Designing a minibinder against a cytoplasmic protein from Massilia

The target is a cytoplasmic protein from the bacterium Massilia, or possibly one domain of it.

Target sequence: MTDLPPHRSSSMKPSFFTVRDNYPTRASVDRAALYKAIGWDALVGVTAYQNTCATRVSLALVRSGMRIPGRLAILKGEHKGSLIEPGHARLSILLQRRNLLGLPEVHRGGQARQAIGRRSGIVSFWHIQDGSGPEEGHIDIVFPDPHTVDGPACGSQCYWQAGEVWFWPLV

The starting binder is a helical protein of 85 residues: QSLYAAAFELFMAFFQYLQNKAEDDDDADFDEDEAWADYQKFMSDNDIDYDDLDDDDEEDLMDFFSEVFVALVAELQKKKKKKKQ

Modelled complex:
């Protein structure tokens, strides 16, 4: 039997529209609802799992047809058995693989907002040391805000003060 | 799915059991090595042999266990702190 490669394994970069459409926003799905929907009920009260950013991006990508070599399994729902990565750093590093998103743009010294400009994609913020966000980092979707000239908005939160920002453009 | 996803599902049930035990007993004290052995027995009782996992999956599961075990101990500390208030 000759199988064509699954379109999901050969589709390394989903469109941004598809990713955004599949992204579970904090407004529509809080942490308790997010975890219960994927069978992670036991993690709702676990302090190490308060930050949901990598789980939300992982889900957006899995729902968009990507296969993520993450650490944890979805236990409930349409994508039961698929792997996702709940850690910001591990997910950011995994996404660099050629069969996933490839090498990101890396921006330092506060230059990321301007460099990204009006493009859309996935963004990873490293070294958020001013207390405004998680010190381990944050990963999110990013897209133009049509109501501001100051640059892009994020699906949950941007941390443009981060020491290092990775960006994967998605068209 | 994989054997790993099945093992992970059992782990989440086992972790819920540990959380319930901690909630029901204010003096609960968990030994990490004992808990890990109990989880392996729980897998065996559910017809999953931990030794059949590949080395990377074993490492991922052990790392996850250690991570959530630290969280369990921290939650017990918070309960003890609230009782003193």
């Amino acid at each position: 039997m000759t199988d064509l490669p699954p379109h999901r394994s050969s589709s390394m970069k989903p469109s941004f529209f598809t990713v955004r459409d599949n992204y579970p926003t904090r407004a529509s799905v809080d942490r308790a609802a997010l975890y219960k929907a994927i069978g992670w009920d036991a993690l709702v009260g676990v302090t190490a799992y308060q930050n949901t950013c990598a789980t939300r991006v992982s889900l957006a990508l899995v729902r968009s047809g990507m296969r993520i070599p993450g650490r944890l399994a979805i236990l409930k729902g349409e994508h039961k058995g698929s792997l996702i990565e709940p850690g910001h750093a591990r997910l950011s590093i995994l996404l660099q693989r050629r069969n996933l998103l490839g090498l990101p743009e890396v921006h330092r010294g506060g230059q990321a907002r301007q460099a990204i400009g009006r493009r859309s994609g996935i963004v990873s913020f490293w070294h958020i040391q001013d207390g405004s966000g998680p010190e381990e980092g944050h990963i999110d979707i990013v897209f133009p805000d049509p109501h501001t000239v100051d640059g892009p908005a994020c699906g949950s939160q941007c941390y443009w003060q981060a020491g290092e920002v990775w960006f994967w453009p998605l068209v | 799915q994989s054997l790993y996803a099945a093992a992970f599902e059992l782990f989440m049930a086992f972790f819920q059991y540990l959380q319930n035990k901690a909630e029901d007993d204010d003096d609960a004290d968990f030994d990490e090595d004992e808990a890990w052995a109990d989880y392996q027995k729980f897998m065996s009782d559910n017809d999953i042999d931990y030794d059949d996992l590949d080395d990377d999956d074993e490492e991922d599961l052990m790392d996850f266990f250690s991570e959530v075990f630290v969280a369990l101990v921290a939650e017990l500390q918070k309960k003890k702190k609230k009782k003193k208030q």

The site on the target includes the helical residues W40, A42 and L43, a loop carrying V46 to Y49, strand residues R71 to A73, G81 and L83, and loop residues L75 and K80. The binder faces it with its first and third helices. All structures and changes in binding here come from computation, not experiment. Mutations are always in the binder, and each design is made from, and compared with, the best design so far.

The first design carries F8M and M12N. F8 rests on the target's L72, A73 and L75, and M12 on its W40, L43 and L75. The pair is predicted to be very harmful. No reliable bound structure emerges, probably because a hydrophobic patch loses an aromatic partner and gains a polar one.

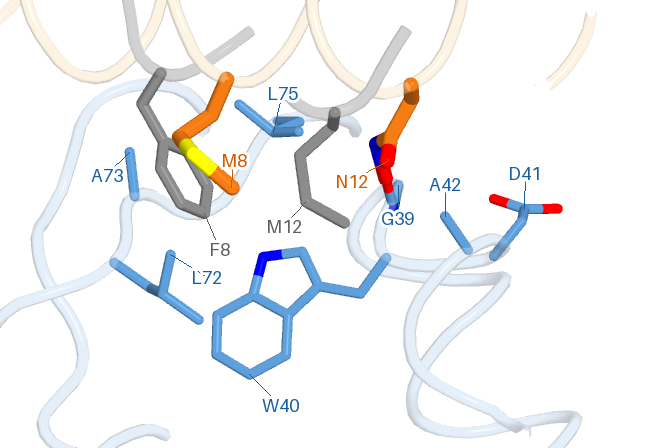
F8M and M12N near the target's W40, L72, A73 and L75, with old side chains gray, new ones orange and target residues blue. Here and below, any dashes link polar atoms that lie close in one sampled model; the text goes by what most predictions agree on, which may be fewer bonds.

Next come E9L and Q19R. E9 touches the target's L75 and forms a salt bridge with K80, while Q19 lies against its A42 and hydrogen-bonds to that backbone. Computed binding goes down. The binder sits differently and neither new residue holds a contact, suggesting that the lost polar links help position it.

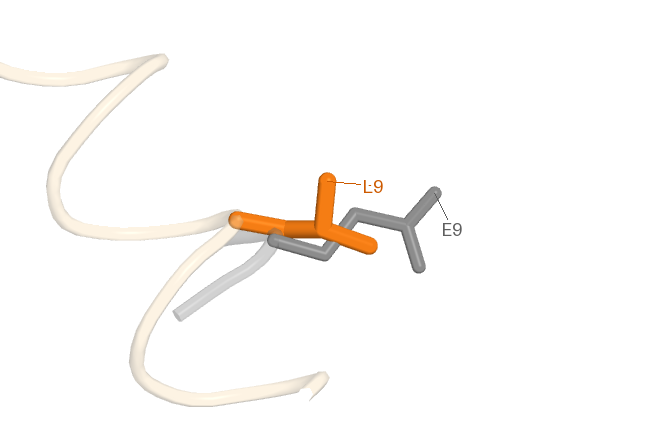
E9L, with the old binder overlaid on the new pose and no target residue near enough to draw.

F15W enlarges a ring lying on the target's A42 and V46, and E67V replaces a glutamate that touches its A48 and Y49 and hydrogen-bonds to Y49. This design is predicted to bind much more weakly. Its placement is uncertain; crowding by tryptophan or the loss of the hydrogen bond could be responsible.

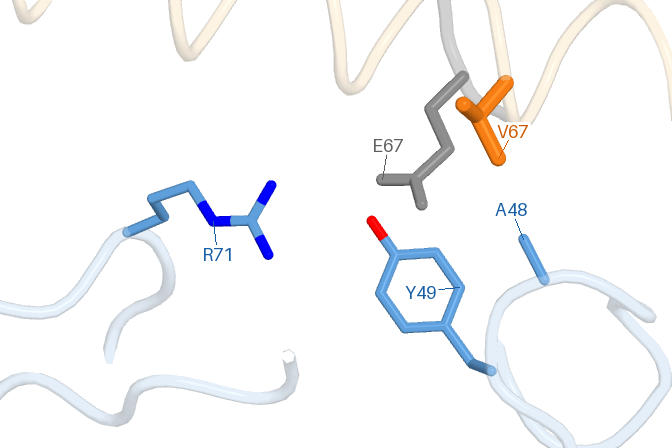
E67V beside the target's A48, Y49 and R71.

D57E changes a residue with no lasting target contact, and F64I changes one that meets the target's L43, Y49 and L72. Computed binding goes up, and both mutations are kept. I64 lies against the target's R71 and L72, while E57 still makes no stable contact. The smaller side chain may fit better at 64, though the two effects cannot be separated.

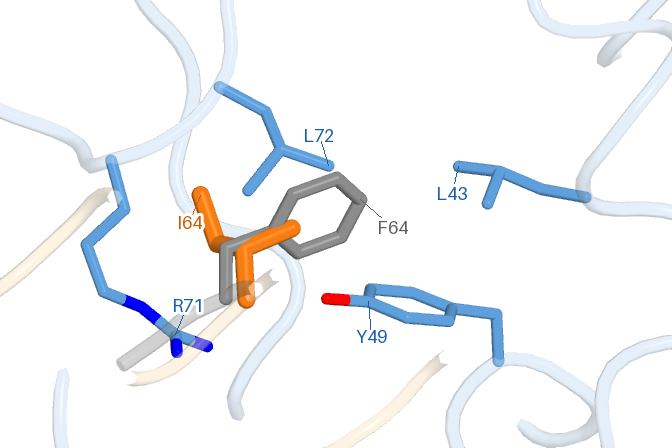
F64I among the target's L43, Y49, R71 and L72.

D47G alters a binder loop residue with no regular target partner, and E67D shortens the acid bonded to the target's Y49. Together they are predicted to be very harmful. D67 keeps the glutamate's contacts and the binder's V68 gains the target's V46, so the contacts do not explain the loss. Glycine may loosen the binder's loop.

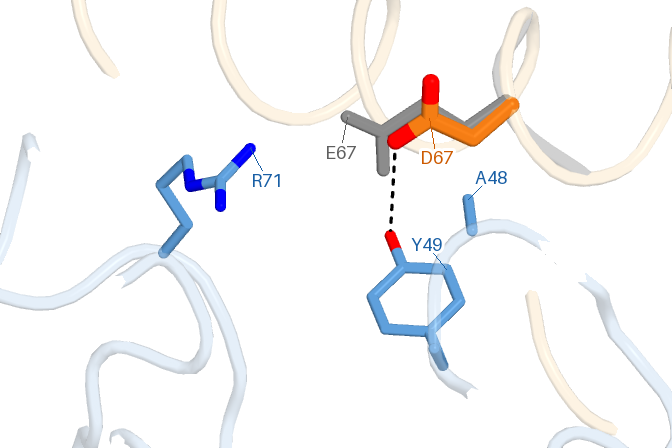
E67D with the target's A48, Y49 and R71.

A5L enlarges an alanine sitting on the target's G81, and Q19W replaces the glutamine bonded to its A42. Computed binding drops sharply. L5 reaches the target's K80 and G81, but W19 only grazes G45. On the binder's third helix, V68 and E75 gain contacts with the target's Y49 and T47, while E67 leaves A48. The added bulk may nudge the binder out of place.

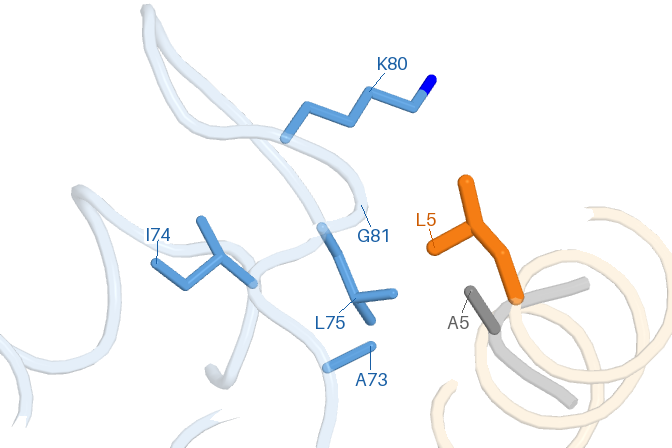
A5L near the target's L75, K80 and G81.

Q16K changes a residue that just brushes the target's A42, and is paired with E67D at the contact with its A48 and Y49. The combination is predicted to be helpful and is carried forward. K16 lies on A42 and forms a salt bridge with the target's D41, a plausible source of the gain. D67 again keeps its contacts, which casts suspicion on D47G for the earlier loss.

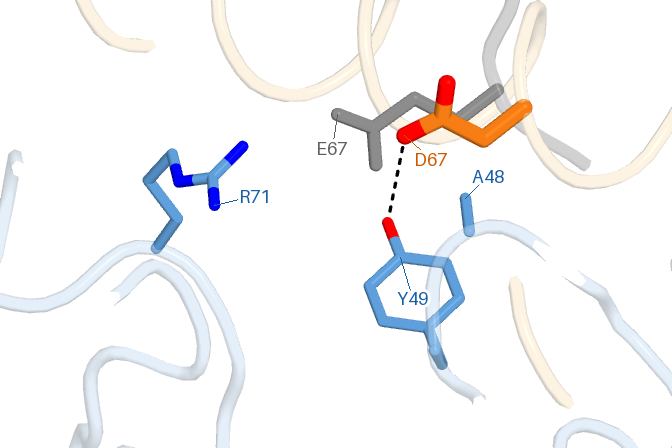
E67D next to the target's A48, Y49 and R71.

The next design combines A71S, at an alanine touching the target's V46, with L76Q, at a leucine with no stable target contact. It is predicted to bind more tightly and becomes the best design so far. S71 stays on V46 and adds a hydrogen bond to the backbone of the target's T47, although K16 no longer rests on A42. A small hydroxyl seems suited to this loop, but Q76, still without a contact, may also contribute.

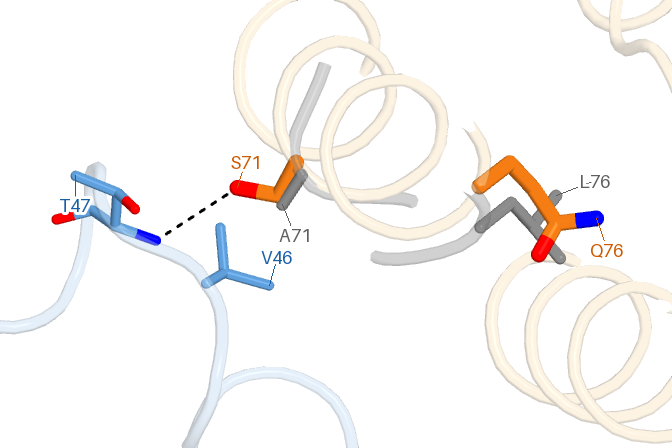
A71S and L76Q, with the target's V46 and T47.

F8Q replaces the ring on the target's L72, A73 and L75, and V68A trims a contact with its V46. Computed binding falls steeply. Q8 hydrogen-bonds to the backbone of the target's R71 and A73 but loses L75, and A68 hardly reaches V46. The binder's A5 and Q19 lose packing, and D67 loses its hydrogen bond. The new bonds apparently cannot make up for these losses.

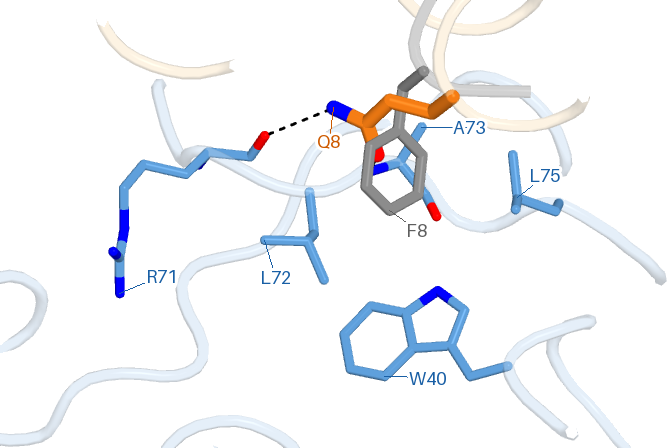
F8Q by the target's R71, L72, A73 and L75.

E9A removes the acid paired with the target's K80, and Q19I removes the amide bonded to its A42. The result is predicted to bind more weakly. A9 only skims the target's L75, and I19 touches A42 without a hydrogen bond. As with E9L and Q19R, both polar links go at once, so either may matter.

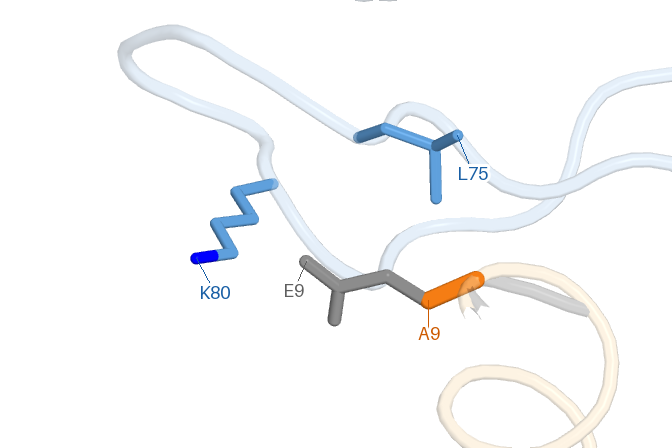
E9A facing the target's L75 and K80.

F8H and F15T replace the rings on the target's L72, A73 and L75 and on its A42 and V46. They are predicted to be strongly harmful. H8 keeps those neighbours and bonds to the backbone of the target's R71 and A73, while T15 loses V46. A5, Q19 and D67 lose the same contacts as with F8Q and V68A. Polar side chains probably cover these greasy surfaces poorly.

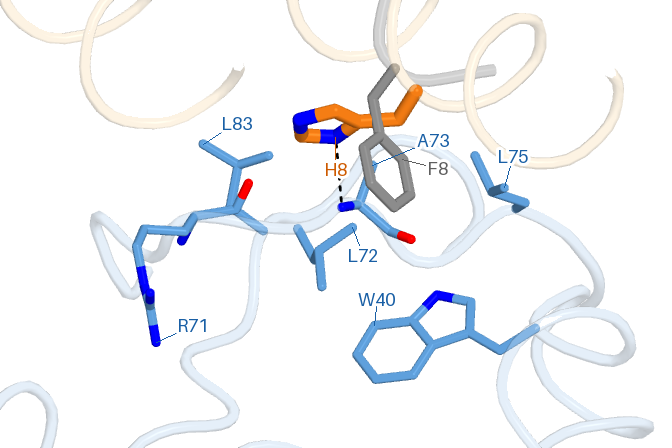
F8H among the target's W40, R71, L72, A73 and L75.

F8V shrinks the side chain on the target's L72, A73 and L75, while V68I extends the one on its V46. Computed binding goes down. V8 loses L75, and I68 shifts to the target's L43 and Y49. The binder's M12 and D63 gain contacts with the target's L72 and R71, but D67 stops packing on A48 and Y49. Valine may be too short to stand in for the ring.

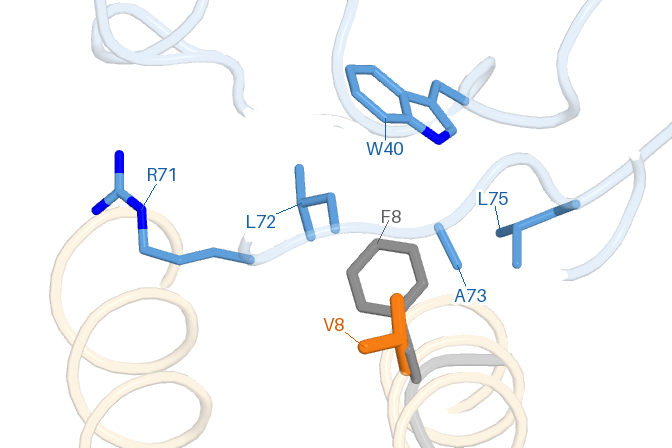
F8V near the target's L72, A73 and L75.

F8W enlarges that same ring, and E9A removes the neighbouring salt bridge to the target's K80. Predicted binding is far weaker. W8 adds the target's W40 and L43 and a hydrogen bond to the A73 backbone, while A9 scarcely meets L75. The binder's Y4, A5 and I64 lose packing on the target's L83, G81 and R71 respectively, so tryptophan may prop the interface open.

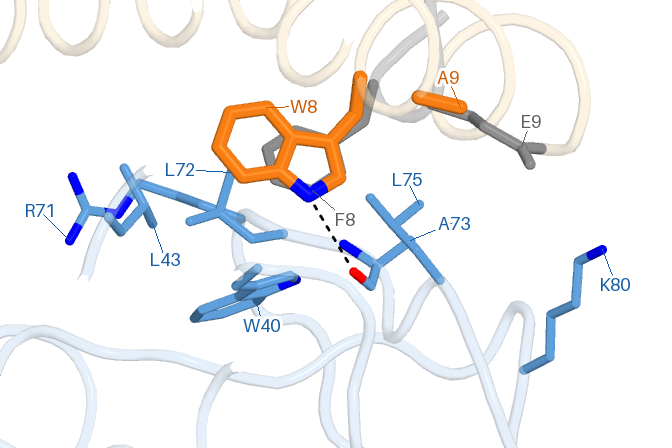
F8W and E9A, with the target's W40, L43, L72, L75 and K80.

I64L reshapes the residue on the target's R71 and L72, and D67Q neutralizes the one on its A48 and Y49. The pair is predicted to be very harmful. L64 trades R71 for Y49, Q67 keeps the aspartate's contacts, F8 gains the target's W40, and A5 leaves its G81. These modest shifts do not clearly account for so large a drop.

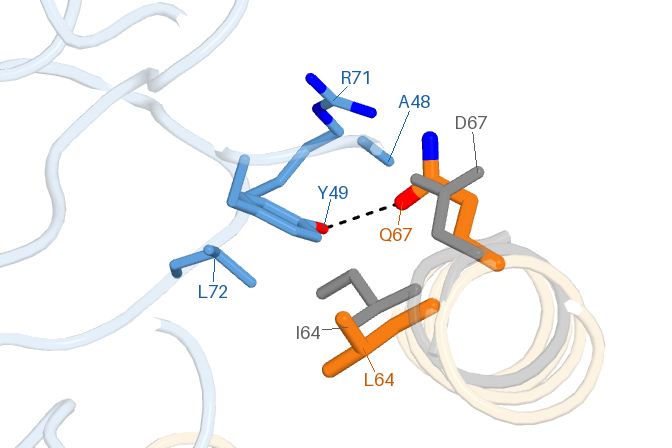
I64L and D67Q beside the target's A48, Y49, R71 and L72.

Q1I changes the binder's first residue, in faint contact with the target's K80 and G81, and D67F replaces the acid bonded to its Y49. Computed binding goes far down. The binder docks another way, with I1 holding no contact and F67 just grazing the target's L75. Losing the bond to Y49 is a plausible cause.

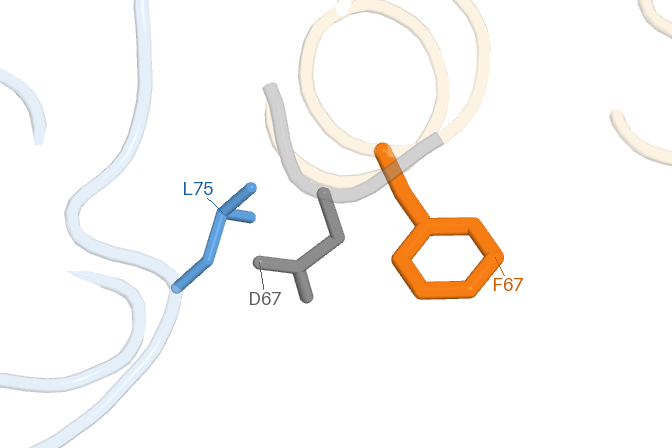
D67F and the target's L75, with the old binder overlaid on the new pose.

F15L replaces the ring on the target's A42 and V46, and E34K reverses a charge on the second helix that has no consistent target partner. This design is predicted to bind more weakly. L15 only brushes A42 and K34 finds no partner, while I64 leaves the target's R71 and D67 loses its hydrogen bond. Leucine probably lacks the reach of phenylalanine.

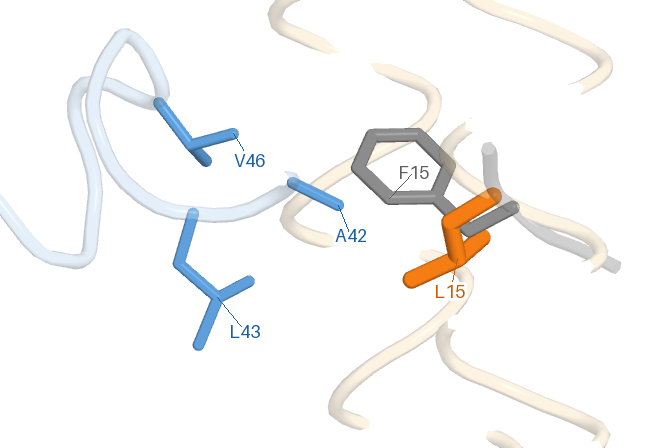
F15L by the target's A42, L43 and V46.

Q1H alters the light contact with the target's K80 and G81, and Q19W again replaces the glutamine on its A42. Computed binding drops a long way. H1 settles on G81, but W19 holds no contact. Both designs with W19 fare very poorly, which points toward the loss of the glutamine's bond without proving it.

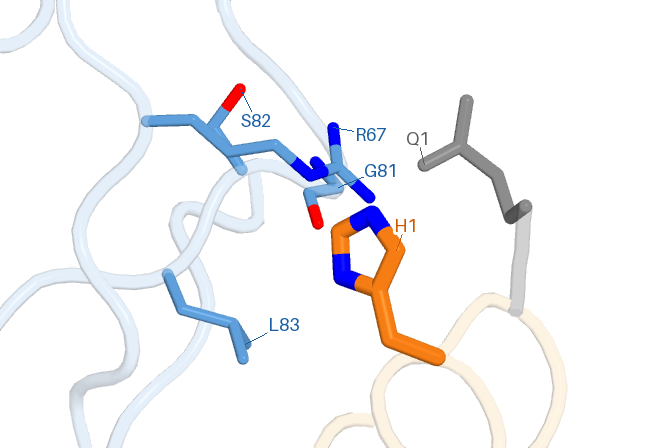
Q1H near the target's G81, S82 and L83, with the old binder overlaid on the new pose.

E9R turns the partner of the target's K80 positive, and D67M replaces the hydrogen-bond partner of its Y49. The mutations are predicted to be severely harmful. No dependable complex is found, likely because two polar links vanish and arginine repels the lysine.

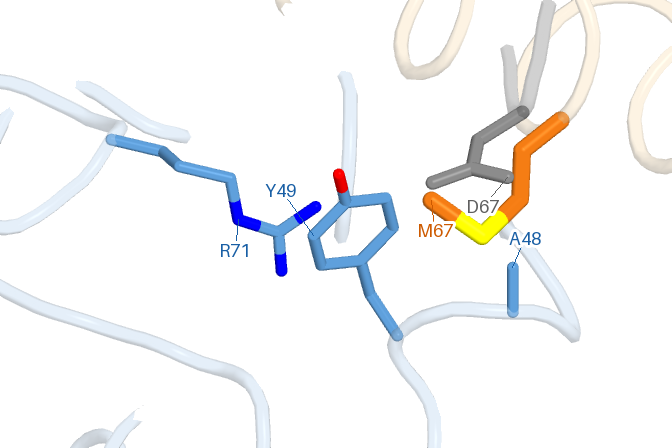
D67M with the target's A48, Y49 and R71.

The best design overall carries Q16K, D57E, F64I, E67D, A71S and L76Q. It is predicted to bind much more tightly than the start, with a confidently modelled interface, although K16 is not among its main contacts.

Final sequence: QSLYAAAFELFMAFFKYLQNKAEDDDDADFDEDEAWADYQKFMSDNDIDYDDLDDDEEEDLMDIFSDVFVSLVAEQQKKKKKKKQ

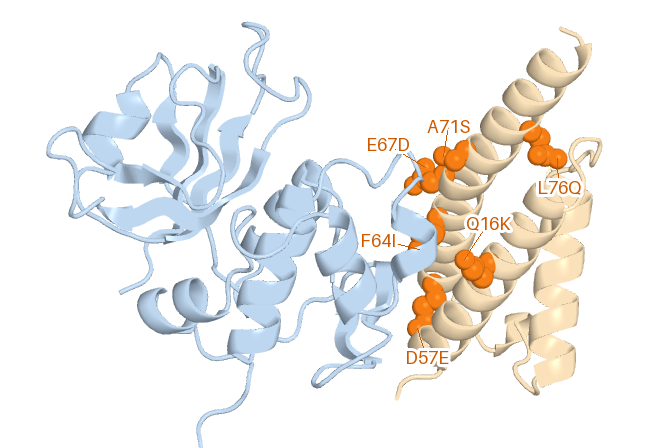
The final complex, with the target pale blue, the binder pale orange and side chains that differ from the start as orange spheres.

The predictions favor a hydrophobic centre on the binder's first helix: F8 on the target's L72, A73 and L75, M12 on W40, L43 and L75, and F15 on A42 and V46. Beside these, the binder's Y4 covers the target's R71 and L83 and bonds to the R71 backbone, and a small A5 sits over G81. On the third helix they favor compact side chains, with I64 on the target's R71 and L72 and V68 on its V46.

Around this centre, the predictions favor specific polar partners: an acid at 9 for the target's K80, glutamine at 19 for its A42 backbone, an acid at 67 for its Y49, and serine at 71 for its T47 backbone. They argue against replacing either phenylalanine, whether with larger, smaller or polar residues, and against exchanging the polar links at 9, 19 and 67 for hydrophobic or basic ones. Since mutations come in pairs, these single-position preferences remain inferences.